Client: The target is the HAD hydrolase family protein from Phycisphaerae bacterium.

Target sequence: MAFANPADIEMLILDVDGVLTAGEVILDETGKVSYHFNVQDGSGIKYWYRYGGQAAIVTGRSSEAVLVRAKELGIEIVYQSALRKIEAYRRCLADCKIDPRRVACVGDDLPDLPLLRNCGFPVAVNNAVREVKEQAAYVTGRSGGDGAVREVIELLLRAKGCWGEIVAGYHKQTLSGD

Starting minibinder sequence: HDDDDRKMSKEDRRRFKRMMREVEREARRAARRNGDDSKAELLRALFQALEAAFAEGDLSQAYVILDQLQRRLQ

Modelled complex:
Amino acid sequence: MAFANPADIEMLILDVDGVLTAGEVILDETGKVSYHFNVQDGSGIKYWYRYGGQAAIVTGRSSEAVLVRAKELGIEIVYQSALRKIEAYRRCLADCKIDPRRVACVGDDLPDLPLLRNCGFPVAVNNAVREVKEQAAYVTGRSGGDGAVREVIELLLRAKGCWGEIVAGYHKQTLSGD
Amino acid sequence: HDDDDRKMSKEDRRRFKRMMREVEREARRAARRNGDDSKAELLRALFQALEAAFAEGDLSQAYVILDQLQRRLQ
């Protein structure tokens, strides 16, 4: 699939391991899983929604921590236990009625390749394997768990001409009342 | 205490402007030769993101985007 214009992207599909996280899995003696999520990715996703974007998570793992994080960020579309991510992706496209040319997928490892080959704007995080980077329209300078998703969102919103407005909104906040 | 190492000097601004003009010219040539609108649109959108990062003084992001553009024009 030829690469789409990043300004036309409407949906962001995110892996968890190695994308929203650094790829570390923290297990305790009971098998309970913990993650380190990046707060700038979180605020980035909220800006993405503010400008009419959609977001979904597609992960091969199943974890309550992912559901808690998704709820915190307002990500309603979550596919866990995706043994074959392409099947979850196909269902996501159908359920959201979205053209794959308007989708950006962010990945780090070989299970992400089917998604990256079948979306409009494939993105590899800095920590991605070579094969994933070779398929990407854009390779982030920041790594997963270290703001890679935030970087993608900034790129997309800059391509749409929207990022400056977000920054300007904060510059307008002052200490003076009247 | 130097958070300004990411700000652009006058020389960096001139260099980036030259690179941006060169990238824009090469993208236009590619579009004329091939009629490949999808490659031209990708390059233009990345160029817009580069301009925005440059205008904001986000050197780190500007360098990342510039590198992506240069690789695609080979």

Consultant: All structures and effects on binding discussed here are computed predictions, not laboratory measurements.

Client: The first mutant changes the binder's S to I at position 38, A to Y at 53, E to I at 56 and Q to M at 68. What happens?

Consultant: It is expected to be a far weaker binder. Originally, the binder's A53 rests against target R158, E56 forms a salt bridge with that arginine, and Q68 hydrogen-bonds to the backbone of target V139. Isoleucine and methionine cannot replace those polar interactions, but the mutant has no reliable placement, so the cause is uncertain.

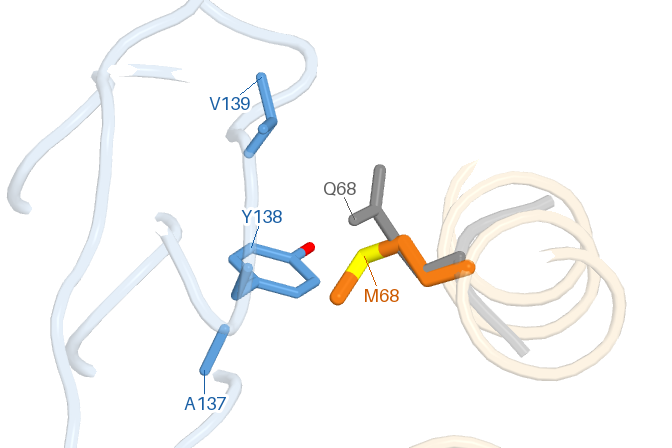
Q to M at position 68, overlaid on the earlier pose, with the old side chain gray, the new one orange and target A137, Y138 and V139 blue. In every panel, a dashed line is a polar contact in that particular model; the text goes by what most predictions agree on, which may be fewer bonds.

Client: What about E to H at position 41, A to D at 49, A to G at 53 and E to F at 56?

Consultant: These substitutions are predicted to diminish binding greatly. No dependable complex emerges. Phenylalanine cannot keep the salt bridge to target R158, aspartate puts a charge where alanine grazed target L155, and glycine may loosen the binder's second helix. Any of these could contribute.

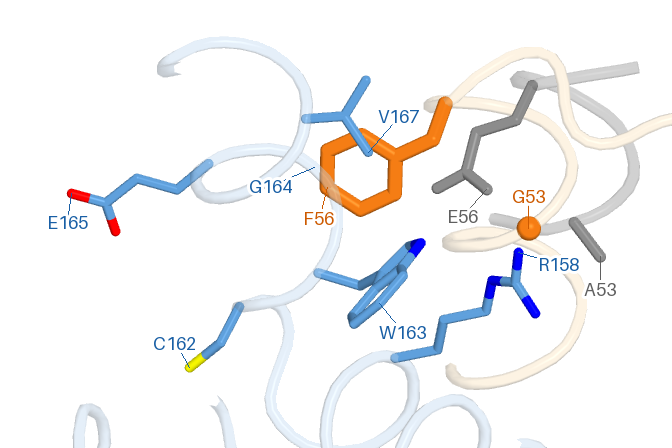
E to F at position 56 and A to G at 53, overlaid on the earlier pose near target R158 and W163.

Client: And L to V at position 66 alone?

Consultant: That is a much poorer predicted binder. L66, in the binder's third helix, has no lasting contact with the target, and the mutant cannot be placed with confidence, so contacts don't explain it. Perhaps the shorter, beta-branched valine disturbs the binder's own fold.

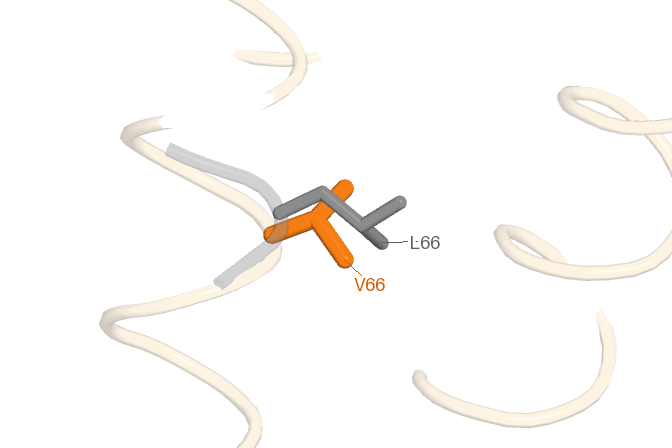
L to V at position 66, with no target residue close enough to draw.

Client: Next is E to N at position 41, Q to F at 48, Q to H at 61 and R to M at 72.

Consultant: A far weaker binder is expected. The binder's Q61 hydrogen-bonds to target Y138, whereas H61 bonds to the backbone of target V139 and G141. M72 gives up arginine's bonds to the backbone of target A136 and A137. The binder also shifts, its L46 leaving target L155 for Y138, so the new bonds come with losses elsewhere.

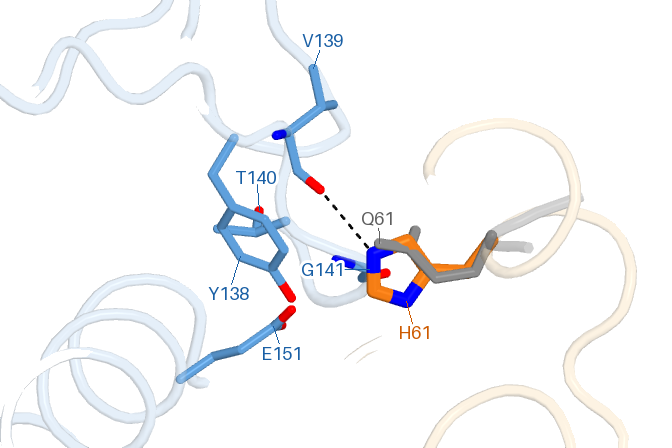
Q to H at position 61, with the old binder overlaid on the new pose, near target Y138 through G141 and E151.

Client: How about R to K at position 28, A to T at 45, Q to M at 68 and R to L at 72?

Consultant: The set is predicted to diminish binding sharply, leaving the starting design as the incumbent. No trustworthy arrangement is found. The binder's Q68 and R72 both hydrogen-bond to target backbone, and losing these polar side chains together may be costly, though neither substitution is isolated.

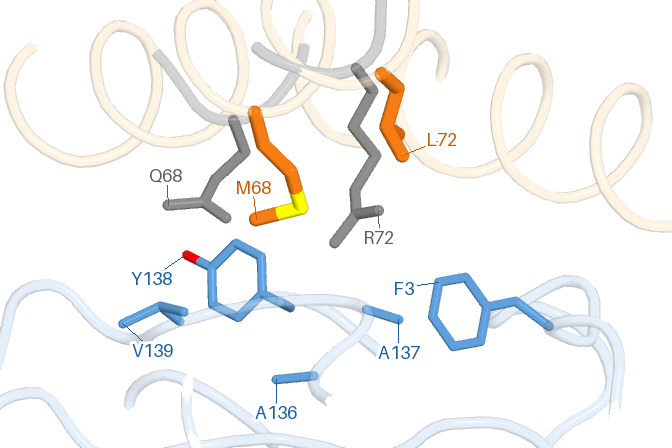
Q to M at position 68 and R to L at 72, overlaid on the earlier pose near target F3 and A136 through V139.

Client: What does Q to N at position 68 do?

Consultant: It is predicted to boost binding greatly, and this mutant becomes the incumbent. Like glutamine, N68 lies against target Y138 and V139 and hydrogen-bonds to the V139 backbone. The binder's R72 actually loses its hold on target A137, so the contacts don't account for the gain. Possibly the same amide on a shorter, less flexible side chain suits the gap better.

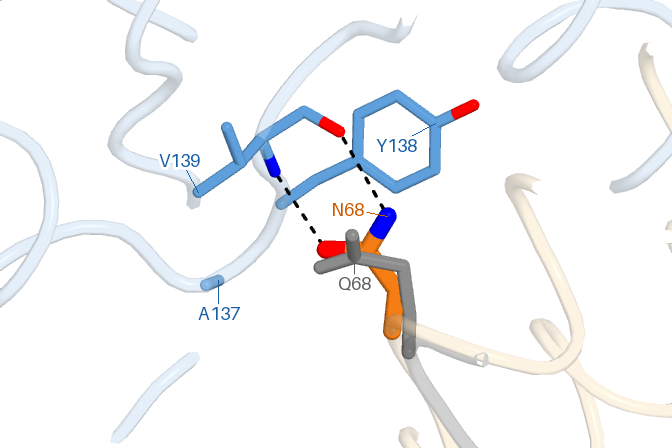
Q to N at position 68 beside target A137, Y138 and V139.

Client: On that background, what of A to T at position 45, I to L at 65, R to K at 71 and R to L at 72?

Consultant: This is a better predicted binder, and all four substitutions join N68 in the incumbent. T45 keeps alanine's contact with target P6 and adds a hydrogen bond to target N5. K71 bonds to the backbone of target K133 and A136, where arginine only brushed target V139. L72 gives up the A136 bond but stays against target F3, while L65 touches target L155 more lightly than isoleucine did.

No single substitution earns the credit. Still, T45 and L72 also appear in the earlier mutant with K28 and M68, which casts some suspicion on that methionine.

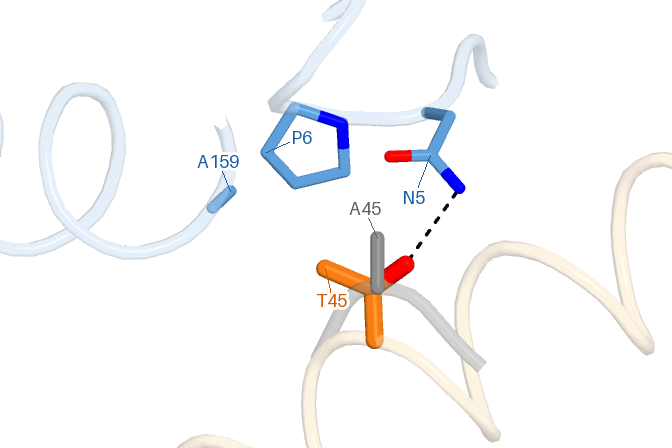
A to T at position 45 beside target N5, P6 and A159.

Client: Now take L to F at position 42, E to D at 56, L to G at 65 and L to A at 72.

Consultant: That mutant is expected to be a much weaker binder. F42 reaches target F121 and L155, but neither it nor A72 keeps the leucines' contact with target F3. D56 loses the salt bridge to target R158, plausibly because aspartate is too short. G65 touches nothing on the target and may destabilize its helix.

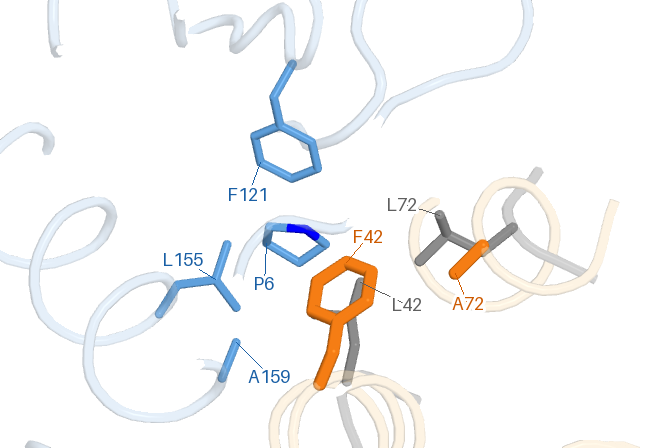
L to F at position 42 and L to A at 72, with the old binder overlaid on the new pose, near target P6, F121 and L155.

Client: What follows from D to K at position 4, E to A at 41, V to H at 64 and L to E at 65?

Consultant: Together they make a poorer predicted binder. H64 gains hydrogen bonds to the target backbone from V139 to G141, and E65 bonds to target Y138. However, E65 sits near the like charge of target E151, and the binder's T45, E56 and Q61 lose their polar links to target N5, R158 and Y138. Those costs may outweigh the gains.

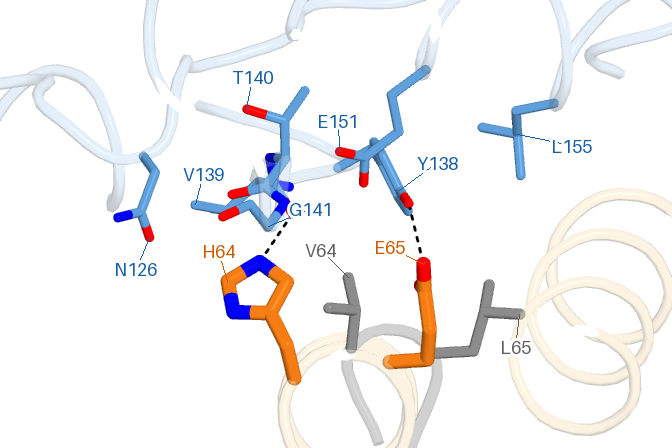
V to H at position 64 and L to E at 65 near target Y138 through G141, E151 and L155.

Client: And V to N at position 64 by itself?

Consultant: It is predicted to diminish binding. Valine sits against target Y138 and G141; asparagine keeps the G141 contact and hydrogen-bonds to Y138 and the target's V139 backbone. A polar group must shed water to enter an interface, and I infer that these bonds don't repay that cost.

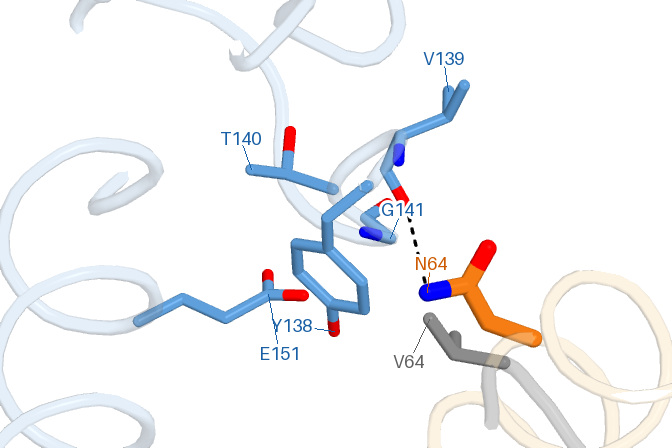
V to N at position 64 beside target Y138, V139 and G141.

Client: Consider S to G at position 38, A to S at 49, N to T at 68 and L to F at 72.

Consultant: The result is a far poorer predicted binder, with no credible docked structure. Threonine may not reach the target V139 backbone as the binder's N68 does, and phenylalanine may crowd target F3 where leucine fits. Their effects can't be separated from the other substitutions.

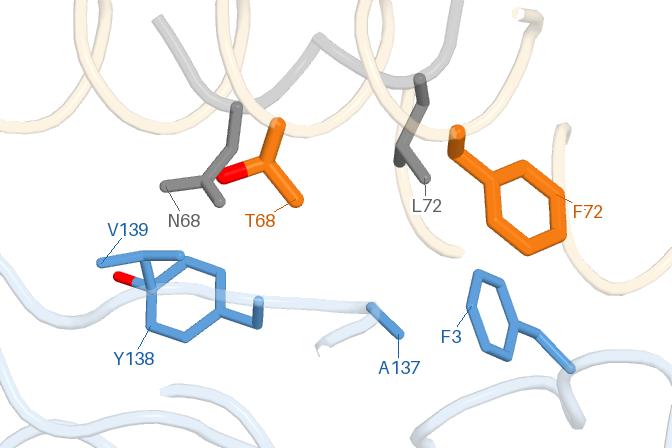
N to T at position 68 and L to F at 72, overlaid on the earlier pose near target F3, Y138 and V139.

Client: What about Q to F at position 61?

Consultant: A weaker binder is expected. Glutamine's hydrogen bond to target Y138 disappears, and the ring leans on target E151 instead. A nonpolar ring beside a carboxylate seems a poor trade for that bond.

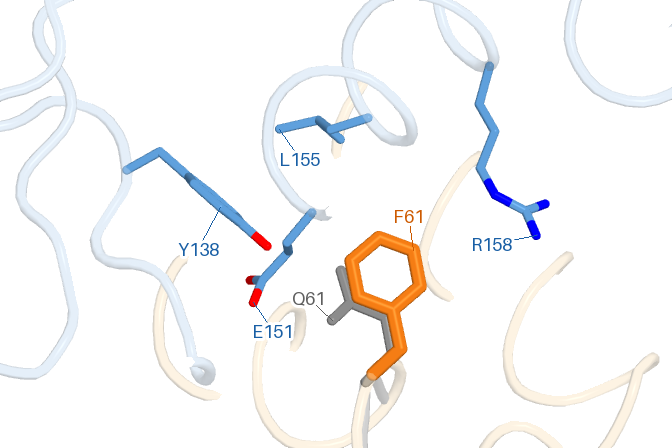
Q to F at position 61 near target Y138, E151 and L155.

Client: And L to K at position 72?

Consultant: This substitution is predicted to diminish binding severely. Leucine contacts target F3, whereas lysine lies against target A137 and bonds to the A136 backbone. Meanwhile, the binder's K71 loses its bonds to target K133 and A136. The neighboring lysines may compete for one site. Charge alone is an unlikely explanation, since earlier incumbents carry R72.

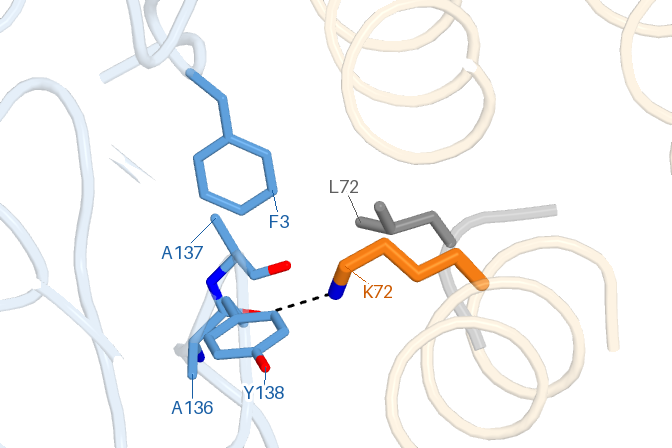
L to K at position 72 near target F3, A136 and A137.

Client: How do L to M at position 42, L to F at 46, E to D at 56 and Q to Y at 61 fare?

Consultant: They are expected to give a much weaker binder. M42 and F46 keep the leucines' contacts and both add target F121. But D56 again lacks the salt bridge to target R158, Y61 loses the bond to target Y138, and the binder's T45 loses its bond to target N5. Extra hydrophobic contact apparently fails to compensate.

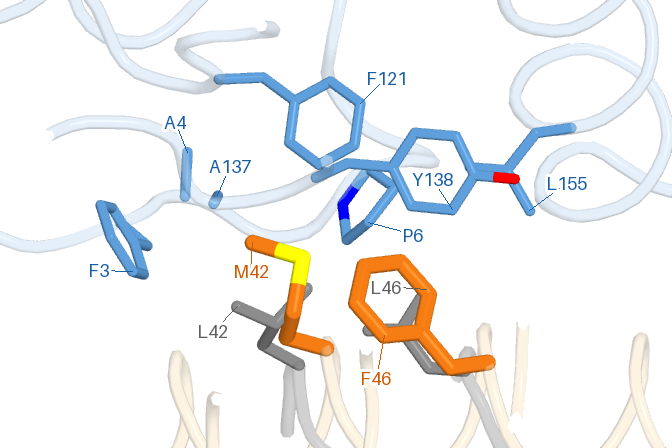
L to M at position 42 and L to F at 46 near target F3, P6, F121, Y138 and L155.

Client: What about K to R at position 71?

Consultant: Predicted binding is essentially unchanged, and the incumbent stays. Arginine makes the same hydrogen bonds as lysine to the backbone of target K133 and A136. This suggests that the earlier gain did not depend on having lysine specifically.

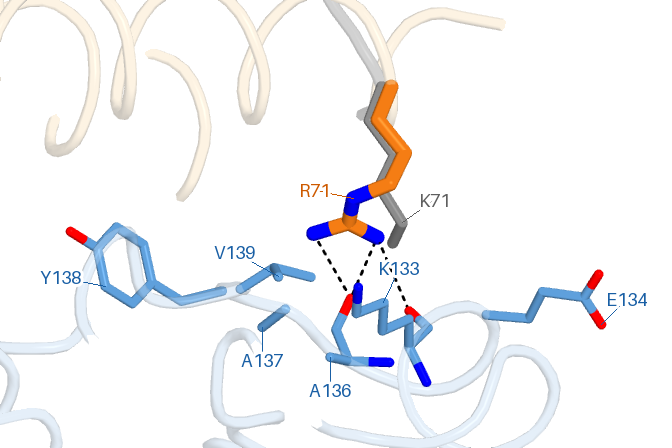
K to R at position 71 beside target K133, E134 and A136.

Client: Which design comes out best overall?

Consultant: The incumbent, with T45, L65, N68, K71 and L72, is expected to be a far stronger binder than the starting design, and its interface is modelled with confidence.

Final sequence: HDDDDRKMSKEDRRRFKRMMREVEREARRAARRNGDDSKAELLRTLFQALEAAFAEGDLSQAYVLLDNLQKLLQ

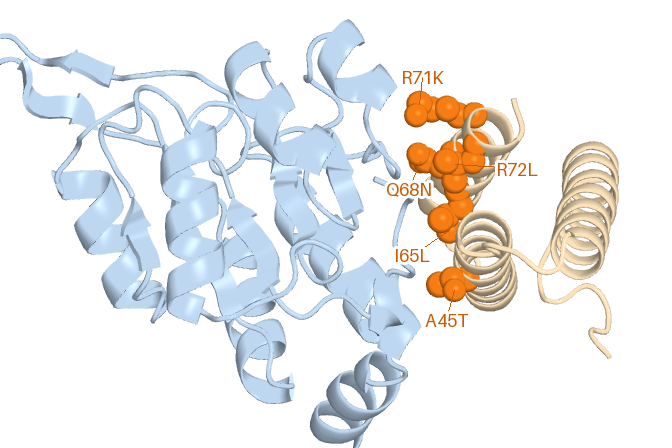
The whole final complex, with the target pale blue, the binder pale orange and side chains that differ from the start as orange spheres.

Client: So what does this target want from a binder?

Consultant: The predictions favor two helices that combine moderate-sized hydrophobic side chains with well-placed polar ones. On the binder's second helix, that means leucines at 42 and 46 against target F3, P6 and L155, threonine at 45 bonding to target N5, and glutamate at 56 reaching target R158. Evidence for these comes only from combined substitutions.

On the third helix, the clearest preference is asparagine at 68, bonding to the target V139 backbone. Single substitutions also support glutamine at 61 for target Y138, valine at 64 against target Y138 and G141, and leucine at 72 against target F3. Either lysine or arginine serves at 71.

The predictions disfavor phenylalanine at binder position 61, asparagine at 64, lysine at 72 beside K71, and valine at 66, although that position lies outside the interface. More tentatively, they argue against shortening or removing the acid at 56, putting an acid near target E151, and introducing glycine into the helices.